# Side-chain replacements in an antibody against a LytR C-terminal domain

An arginine stands out on a loop of the target, preceded by proline and alanine and followed by a second arginine and a glutamate. The target is the LytR C-terminal domain-containing protein of Sphingomonas sp. HDW15A, and the binder is an antibody Fv, made of heavy-chain and light-chain variable domains.

Target sequence: MTREADSTIHAPLRILNAARVQGIAARTRNLLAAKGIGQADIGNAPARREKSELHYSKLDAERARALARKLPFKVMLVERSGPLTLLVGRNAAP

Starting design: VH: EVQLVQSGAEVKKPGDSLKISCKGSGYTFTNYAIGWVRQKPGKGLEWMGIINPGNSKTRYSPSSLGQVSISVDKSISTAYLQWSSLKASDTAMYYCARDDDEVDEIQYDTGYAYWGQGTLVTVSS VL: QSVLTQPPSVSAAPGQKVTISCSGSNSNIGALVVSWYQQLPETAPKLLIYENNKRPSGIPDRFSGSKSGTSATLGITGLQTGDEADYYCGTADDSLEALVFGTGTKVTVL

The predicted pose of the binder on its target:
């Protein structure tokens, strides 16, 4: 029997405000929590982005695709090493 | 009006220490980051680093890390760029510049809408 | 080596238009916002474009910015002798965790 589940512990989702819009990371966290994604850390991105991105390692590919489907704004999926990270850009603001 | 006024030109020798200044006025100094940009004679612009005056956190370019020190004195709305030992290759025009958006953390991506007049530093061998 | 590459010079007659390219990568232009600066002779740089295509107050609409993929472009229409200057793109770079400027482009008005 191969392992039925990956035993690797995944880091919590990070949600970073890359839009310079007050509260947008927290609002996104709350939206995702209502859709069953309850563990997320919030913060500010060091650089401003026009479009939202979701950075994921190969281990997080399915999590990333599932998360992207739950968002009410477009997000570019970008494979990068490190923890699963949602950079909330200006396209997520109303 | 927002102004950034820099200290005057400097003529130095290799090995000298130096601290140049950038005084901000016309705005709340601690709400906006100050970046430093150098331009060697006949060359392009080179970002050196940035400081958040509200919390004194800094970020340096790879080429500036360990080579210069960026600091502030909030009580006089002034940012500084400092060398402990100048080299001839430090000969350049040095600009301070301010972001046009308020900051709440350290950053390395902003549009610099306000610039000081520059400080020419000449390090003669 | 330079992270953001620009042509060394471009030129055109008064009234014509020029474009200036800025070639980067997925770690900078491909992911992050781009600014453009004008540097007139013996003066400090001046912000022309921020957030890819926005103009600060006082910058005429004959200056425009755009980006596609990992490249950005500054456009100048109605070229005037007062536009003779050096032009720099700027953006953050995720790998360097730093702001970077392009190599610079001298615009000459013929």
């Amino acid at each position: 029997m191969t392992r039925e589940a990956d035993s690797t512990i995944h880091a919590p989702l990070r949600i970073l405000n890359a839009a310079r819009v007050q509260g947008i990371a927290a609002r996104t966290r709350n939206l995702l929590a209502a859709k069953g994604i309850g563990q997320a850390d919030i913060g500010n991105a060091p650089a401003r982005r026009e479009k939202s991105e979701l950075h994921y390692s190969k281990l997080d590919a399915e999590r990333a695709r599932a998360l992207a489907r739950k968002l009410p704004f477009k997000v570019m999926l970008v494979e990068r090493s490190g923890p699963l990270t949602l950079l909330v850009g200006r396209n997520a603001a109303p | 009006e927002v102004q950034l006024v820099q200290s005057g030109a400097e003529v130095k020798k290799p090995g000298d220490s130096l601290k140049i200044s950038c005084k901000g006025s016309g705005y709340t100094f601690t709400n906006y980051a100050i970046g430093w940009v150098r331009q060697k004679p006949g060359k392009g612009l080179e970002w050196m680093g940035i400081i958040n005056p509200g919390n004194s956190k800094t970020r340096y370019s790879p080429s500036s890390l360990g080579q210069v020190s960026i600091s502030v004195d909030k009580s006089i709305s002034t940012a500084y760029l400092q060398w402990s030992s100048l080299k001839a290759s430090d000969t350049a025009m040095y600009y301070c510049a301010r972001d046009d958006d308020e900051v709440d953390e350290i950053q390395y991506d902003t549009g610099y809408a306000y610039w000081g007049q520059g400080t020419l530093v000449t390090v003669s061998s | 080596q330079s992270v953001l590459t620009q042509p060394p010079s471009v030129s055109a007659a008064p009234g014509q238009k020029v474009t200036i390219s800025c070639s980067g990568s997925n770690s900078n232009i491909g992911a992050l916002v781009v600014s453009w600066y004008q540097q007139l002779p013996e003066t400090a740089p001046k912000l022309l474009i921020y957030e890819n295509n926005k103009r600060p107050s006082g910058i005429p609409d004959r200056f425009s910015g755009s980006k596609s993929g990992t490249s950005a472009t500054l456009g100048i229409t109605g070229l005037q002798t007062g536009d003779e200057a050096d032009y720099y793109c700027g953006t953050a770079d995720d790998s360097l965790e730093a702001l970077v400027f392009g190599t610079g482009t001298k615009v000459t008005v013929l």

Numbering runs sequentially along each chain and follows no antibody convention. The arginine is target R48, in the loop stretch from P46 to E50. The site also includes R20 and R80 in loops, R90 in a helix, and N44, E53, M76 and V78 in strands.

All structures and binding effects here are computed, and none is measured. Each mutant is made from the best design so far, initially the starting design, which has no reliably predicted position on the target.

## Heavy-chain Y108V

If heavy-chain Y108V is introduced, binding is predicted to weaken. The replacement trades a large aromatic side chain in CDR-H3, the third heavy-chain binding loop, for a small branched one. Neither version can be placed confidently on the target, so contacts cannot explain the difference. Y108 stays.

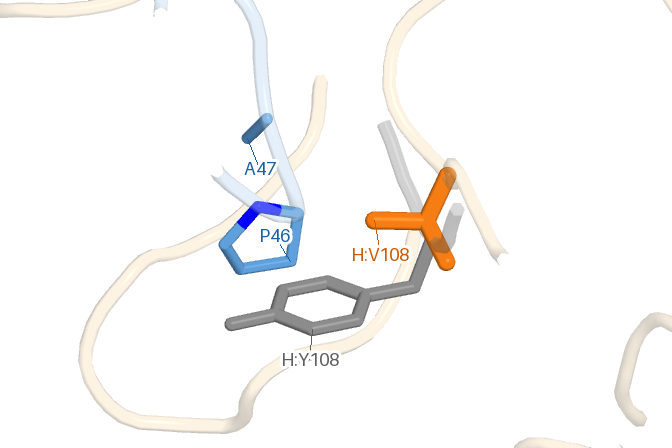
Heavy-chain Y108V near target P46 and A47, with the old side chain gray, the new one orange and target residues blue. Each close-up shows one of several predicted models, with close polar atoms joined by dashes; a bond that most other predictions lack is treated as absent in the text.

## Light-chain L32D/E51D

Benchmarked against the starting design, light-chain L32D/E51D ranks lower for predicted binding. One replacement puts a charge in place of a hydrophobic side chain in CDR-L1, and the other shortens an acid in CDR-L2. Docking is uncertain before and after, and their effects cannot be separated. Neither is kept.

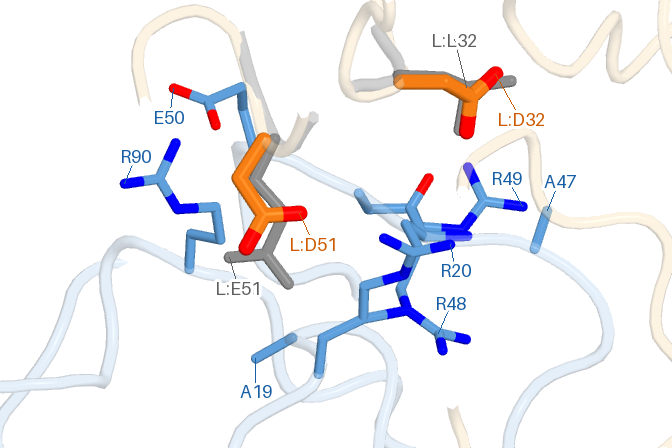
Light-chain L32D/E51D, with the old binder laid onto the new pose, near target residues including A47, R48, R49 and R90.

## Light-chain K54D

With the starting design as the baseline, light-chain K54D lowers predicted affinity. It reverses a charge in CDR-L2, and again there is no dependable structure to interpret. Adding negative charge is apparently not enough in itself, even against an arginine-rich site. K54 stays.

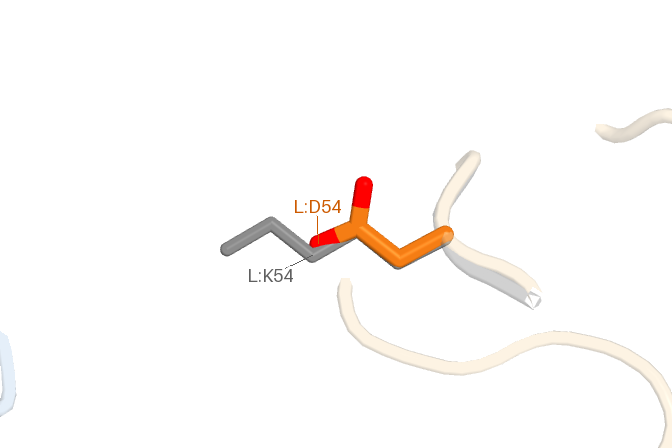
Light-chain K54D, with the old binder laid onto the new pose and no target residue near enough to draw.

## Heavy-chain I106V/light-chain D94S

Introduced together, heavy-chain I106V/light-chain D94S produce a loss in predicted binding. The first trims a hydrophobic side chain in CDR-H3, and the second removes a charge from CDR-L3. With the complex still unresolved, neither can be tied to a lost contact. The starting design remains the best so far.

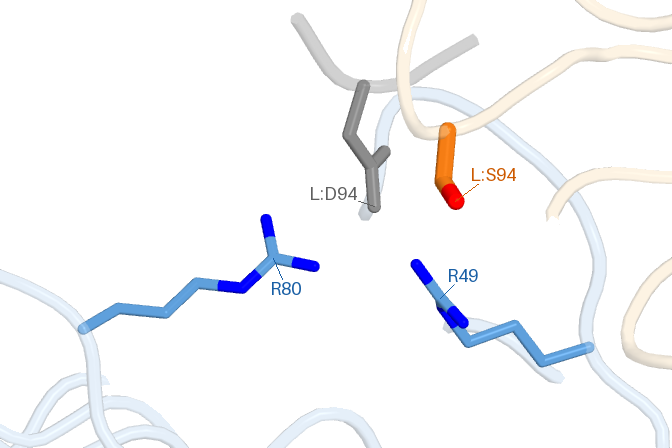
Light-chain D94S with target R49 and R80.

## Light-chain A31R

With light-chain A31R, predicted binding improves. The antibody now takes up a well-defined position on the target. In CDR-L1, where alanine offers only a methyl group, the new arginine forms a salt bridge with target E53 and rests against target M76.

Arginine plausibly suits these strand residues because it combines a long, partly nonpolar stem with a positive tip. It also comes near the positive target R49, a cost that seems to be outweighed. A31R is carried forward.

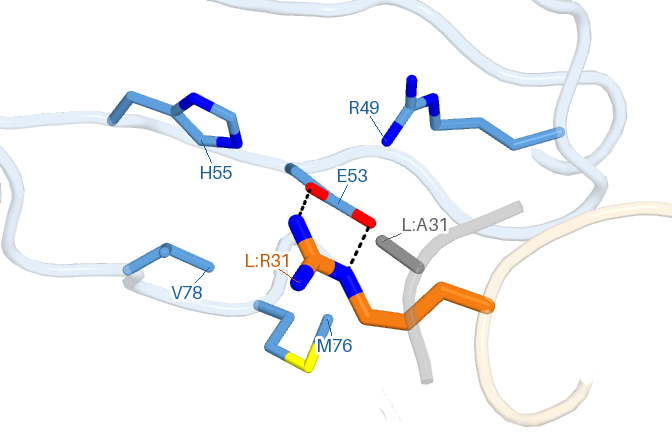
Light-chain A31R with target R49, E53, H55, M76 and V78.

## Heavy-chain D104Y/light-chain L32D

If heavy-chain D104Y/light-chain L32D are introduced, binding is expected to weaken greatly. Beforehand, heavy-chain D104 in CDR-H3 just grazes target N44, and light-chain L32 lies against target R49. Afterward, the antibody has no reliable placement. The bulk of tyrosine, the loss of leucine packing or both could be responsible. Both replacements are dropped.

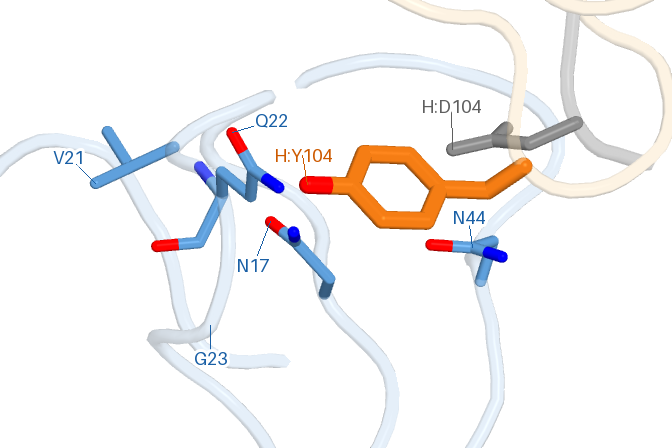
Heavy-chain D104Y with target N17, V21, Q22, G23 and N44.

## Heavy-chain Y108D

Compared with the best design so far, the heavy-chain Y108D mutant ranks far lower for predicted binding. Y108 packs against target P46 and A47, and its backbone hydrogen-bonds to the backbone of P46. With aspartate, the docking becomes uncertain.

Aspartate could in principle make the same backbone bond, which points to the side chain as the problem. Proline and alanine offer a nonpolar surface that an aromatic ring probably covers much better than a small acid does. Y108 stays.

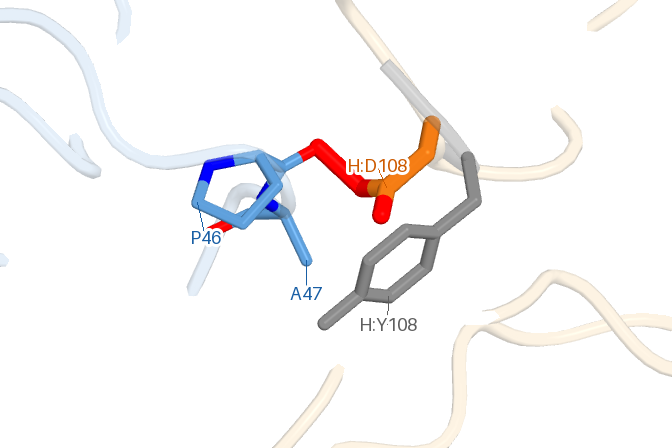
Heavy-chain Y108D with target P46 and A47.

## Heavy-chain N52L/light-chain N52T

Relative to the best design so far, heavy-chain N52L/light-chain N52T raise computed affinity. Heavy-chain position 52, in CDR-H2, makes no consistent target contact as either residue. In CDR-L2, the light-chain asparagine only brushes target E50, whereas threonine hydrogen-bonds to it.

Hydrogen bonds to the target backbone also appear elsewhere: from heavy-chain E105 to N44, from heavy-chain Q107 to A45, and from the light-chain V33 backbone to R48. Light-chain D94 no longer sits close to the similarly charged target E53. Threonine offers the more direct explanation, but neither replacement is tested alone. Both are carried forward.

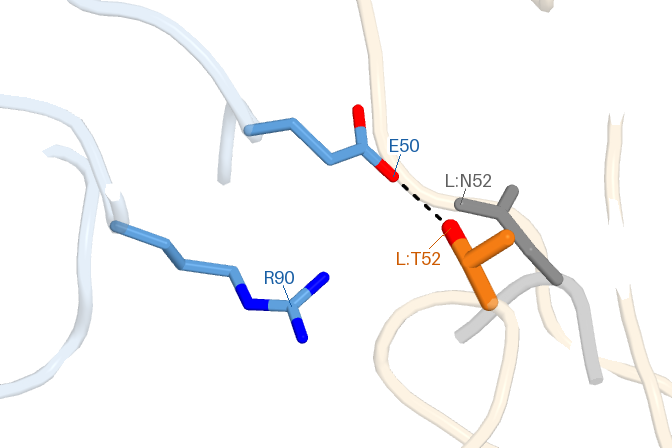
Light-chain N52T with target E50 and R90.

## Light-chain R31D

Introduced into the best design so far, light-chain R31D produces a large loss in modelled binding. The arginine's salt bridge to target E53 and its packing against M76 are given up, and no trustworthy complex remains. An acid might seem attractive beside target R49, but it would presumably repel E53 and offer little to M76. R31 stays.

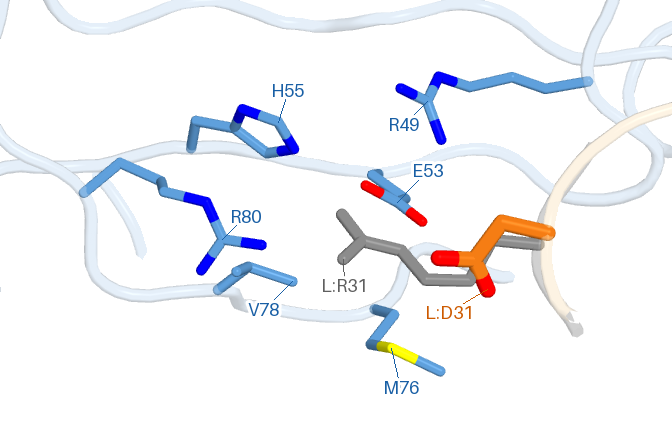
Light-chain R31D with target residues including R49, E53, M76 and R80.

## Heavy-chain Y108R/light-chain R31G

With heavy-chain Y108R/light-chain R31G, predicted binding suffers badly. The mutant removes both the ring that covers target P46 and the side chain that reaches target E53 and M76, and it cannot be docked with confidence. The new arginine also brings positive charge toward an already positive site. The share of each replacement is unknown, and neither is kept.

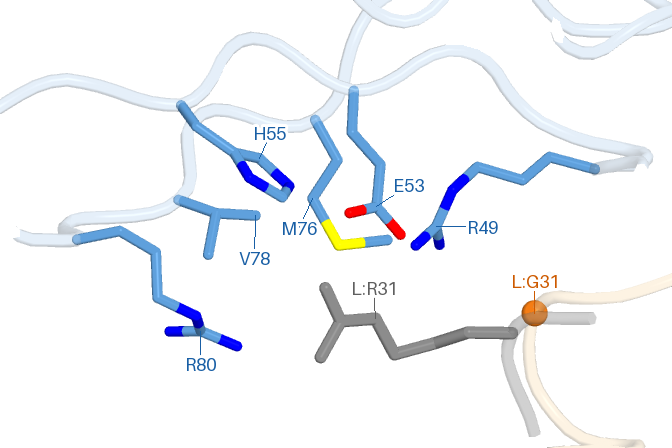
Light-chain R31G with target residues including R49, E53, M76 and V78.

## Heavy-chain T110D/light-chain D94E

If heavy-chain T110D/light-chain D94E are introduced, binding is predicted to improve. In CDR-H3, T110 makes only glancing contact with target R48, while D110 hydrogen-bonds to it through the binder's backbone. Light-chain position 94 keeps its salt bridge with target R49, now from a longer side chain, and light-chain L32 gains packing against target A47.

Extra negative charge near R48 may help, as may an easier reach to R49, but this mutant cannot distinguish them. Both replacements are carried forward.

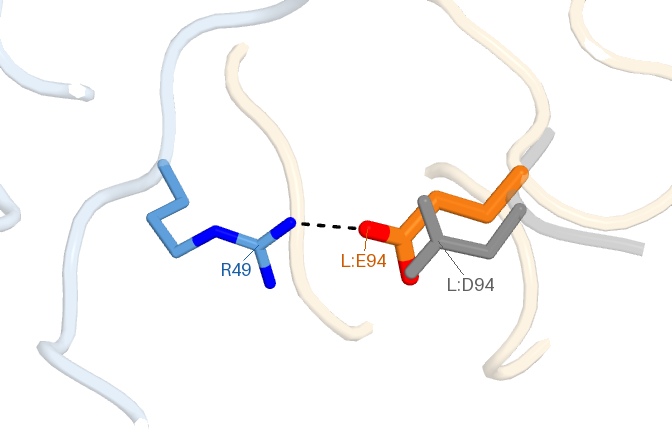
Light-chain D94E with target R49.

## Light-chain L32D

Benchmarked against the best design so far, light-chain L32D ranks far lower for predicted binding. Leucine nestles against target A47 and R49, and with aspartate the complex loses its defined arrangement.

This mutant isolates a replacement previously seen only in pairs. Although R49 is positive, its stem and the nearby alanine are nonpolar, so this spot seems to call for hydrophobic packing more than an opposite charge. L32 stays.

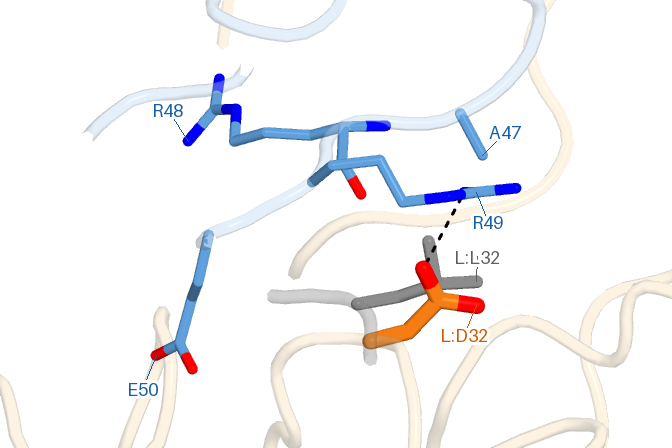
Light-chain L32D with target A47, R48, R49 and E50.

## Heavy-chain D109Y/light-chain R31K

With the best design so far as the baseline, heavy-chain D109Y/light-chain R31K sharply lower predicted affinity. D109, in CDR-H3, forms salt bridges with target R20 and R48, packs against them and A47, and hydrogen-bonds to the target backbone at P46 and R48. Light-chain R31 pairs with target E53, close to R49. The mutant has no dependable placement.

Tyrosine cannot supply the aspartate's charge and may crowd its neighbors. Lysine stays positive but lacks arginine's broad hydrogen-bonding tip, so it cannot be assumed harmless. Neither is kept.

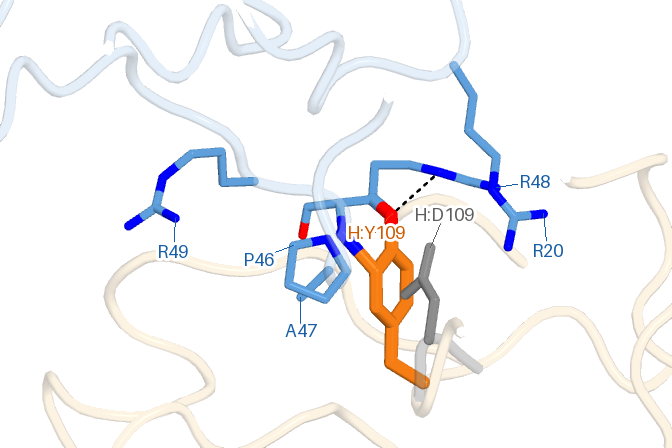
Heavy-chain D109Y with target R20, P46, A47, R48 and R49.

## Heavy-chain Y108D in a later background

Introduced into the updated design, heavy-chain Y108D again produces a large loss in predicted binding. Tyrosine still lies over target P46 and A47 with its backbone bonded to P46, and aspartate again leaves the docking unresolved. The intervening gains do not appear to make the ring dispensable, and Y108 stays.

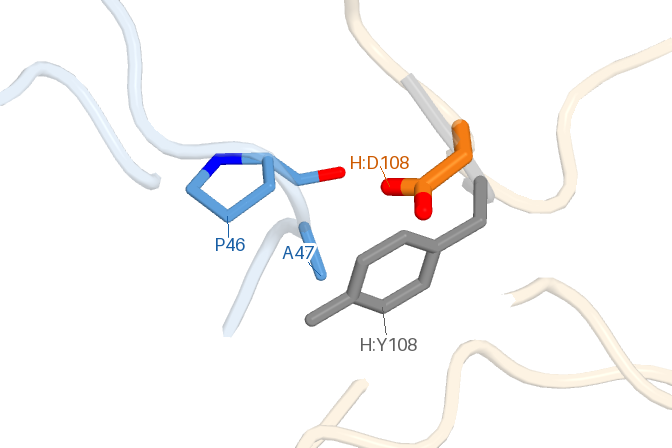
Heavy-chain Y108D beside target P46 and A47.

## Heavy-chain Q107N

With heavy-chain Q107N, modelled binding improves. This CDR-H3 amide becomes one methylene shorter, keeping its packing against target P46 but losing its hydrogen bond to the backbone of target A45. Meanwhile, heavy-chain D100 gains salt bridges with target R20 and R48.

The shorter side chain may let the loop settle so that D100 reaches those arginines. It is worth looking along the whole loop before judging a lost hydrogen bond. Q107N is carried forward.

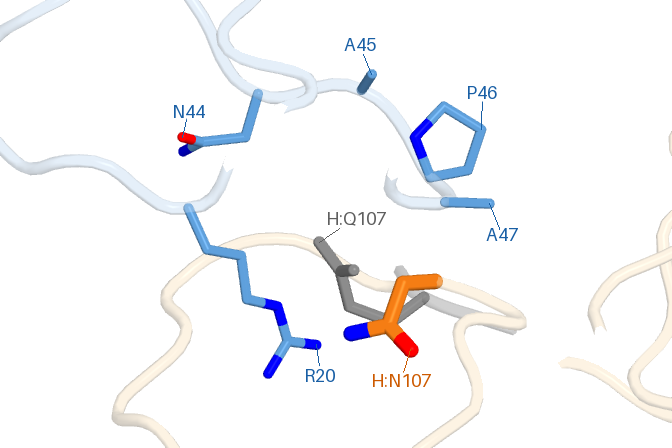
Heavy-chain Q107N with target R20, N44, A45, P46 and A47.

## Heavy-chain G111N

If heavy-chain G111N is introduced, binding is expected to stay about the same. This CDR-H3 glycine skims target R48, and asparagine only skims R20 and R48. Heavy-chain D100 loses its salt bridges with those arginines, and heavy-chain D109 stops packing against R20. The contacts do not explain why these losses cost so little. G111 stays.

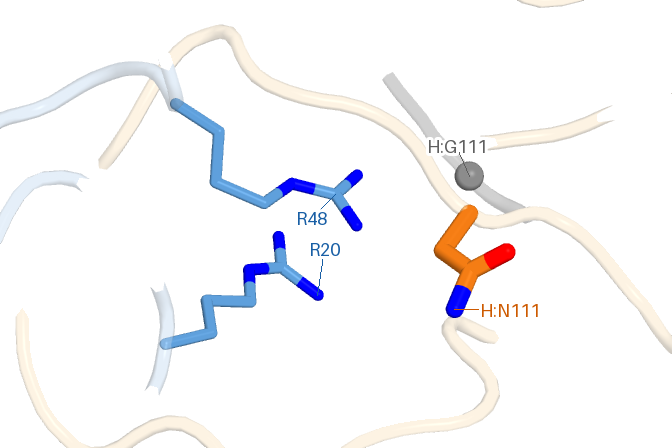
Heavy-chain G111N with target R20 and R48.

## Light-chain T52L/E94D

Compared with the best design so far, light-chain T52L/E94D ranks lower for predicted binding. Leucine has no hydroxyl, and the hydrogen bond to target E50 gives way to a faint contact. Aspartate at position 94 still pairs with target R49, but light-chain L32 loses its packing against target A47.

That packing arrived in the mutant that introduced E94, which suggests a link, although neither mutant changes position 94 alone. Both replacements are dropped.

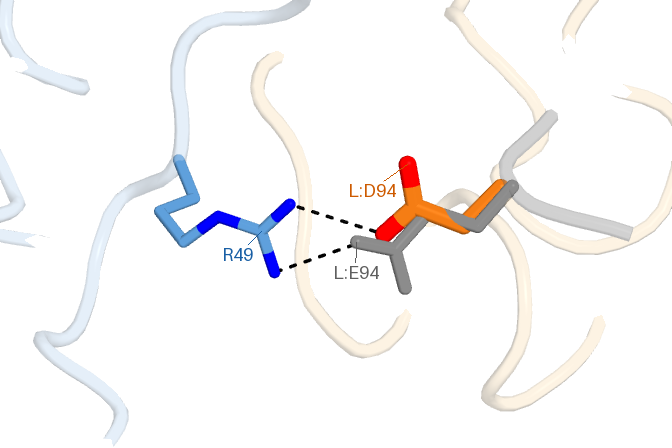
Light-chain E94D with target R49.

## The resulting design

The best design overall is the one reached with heavy-chain Q107N. It carries heavy-chain N52L/Q107N/T110D and light-chain A31R/N52T/D94E. Its predicted binding is far better than that of the starting design, and its interface is modelled with confidence.

Final design: VH: EVQLVQSGAEVKKPGDSLKISCKGSGYTFTNYAIGWVRQKPGKGLEWMGIILPGNSKTRYSPSSLGQVSISVDKSISTAYLQWSSLKASDTAMYYCARDDDEVDEINYDDGYAYWGQGTLVTVSS VL: QSVLTQPPSVSAAPGQKVTISCSGSNSNIGRLVVSWYQQLPETAPKLLIYETNKRPSGIPDRFSGSKSGTSATLGITGLQTGDEADYYCGTADESLEALVFGTGTKVTVL

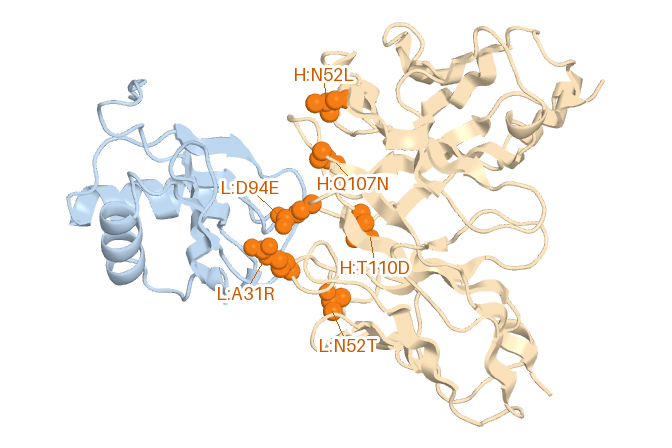
The whole final complex, with the target pale blue, the binder pale orange and side chains that differ from the start as orange spheres.

## What this target wants from a binder

The predictions favor acids placed where they can reach the target's arginines. Heavy-chain D99, D100, D101 and D109 gather around R20, with D100 and D109 also engaging R48. Light-chain E51 pairs with target R48 and R90, and light-chain E94 with R49. Most of these roles rest on modelled contacts and are not isolated by a mutant.

Along the target loop from P46 to E50, the predictions favor close packing and backbone hydrogen bonds. That means an aromatic ring at heavy-chain 108, a short amide at heavy-chain 107, and hydrophobic side chains at light-chain 32 and 33. The target's acids take positive or hydrogen-bonding partners: light-chain R31 for E53, and light-chain T52 and framework K67 for E50.

The predictions disfavor adding acid indiscriminately. Aspartate at light-chain 31, light-chain 32 or heavy-chain 108 is enough alone to cause a large computed loss, and at light-chain 54 it lowers the starting design's predicted binding. Even on this positive surface, the favored designs keep their nonpolar packing and the arginine that reaches target E53.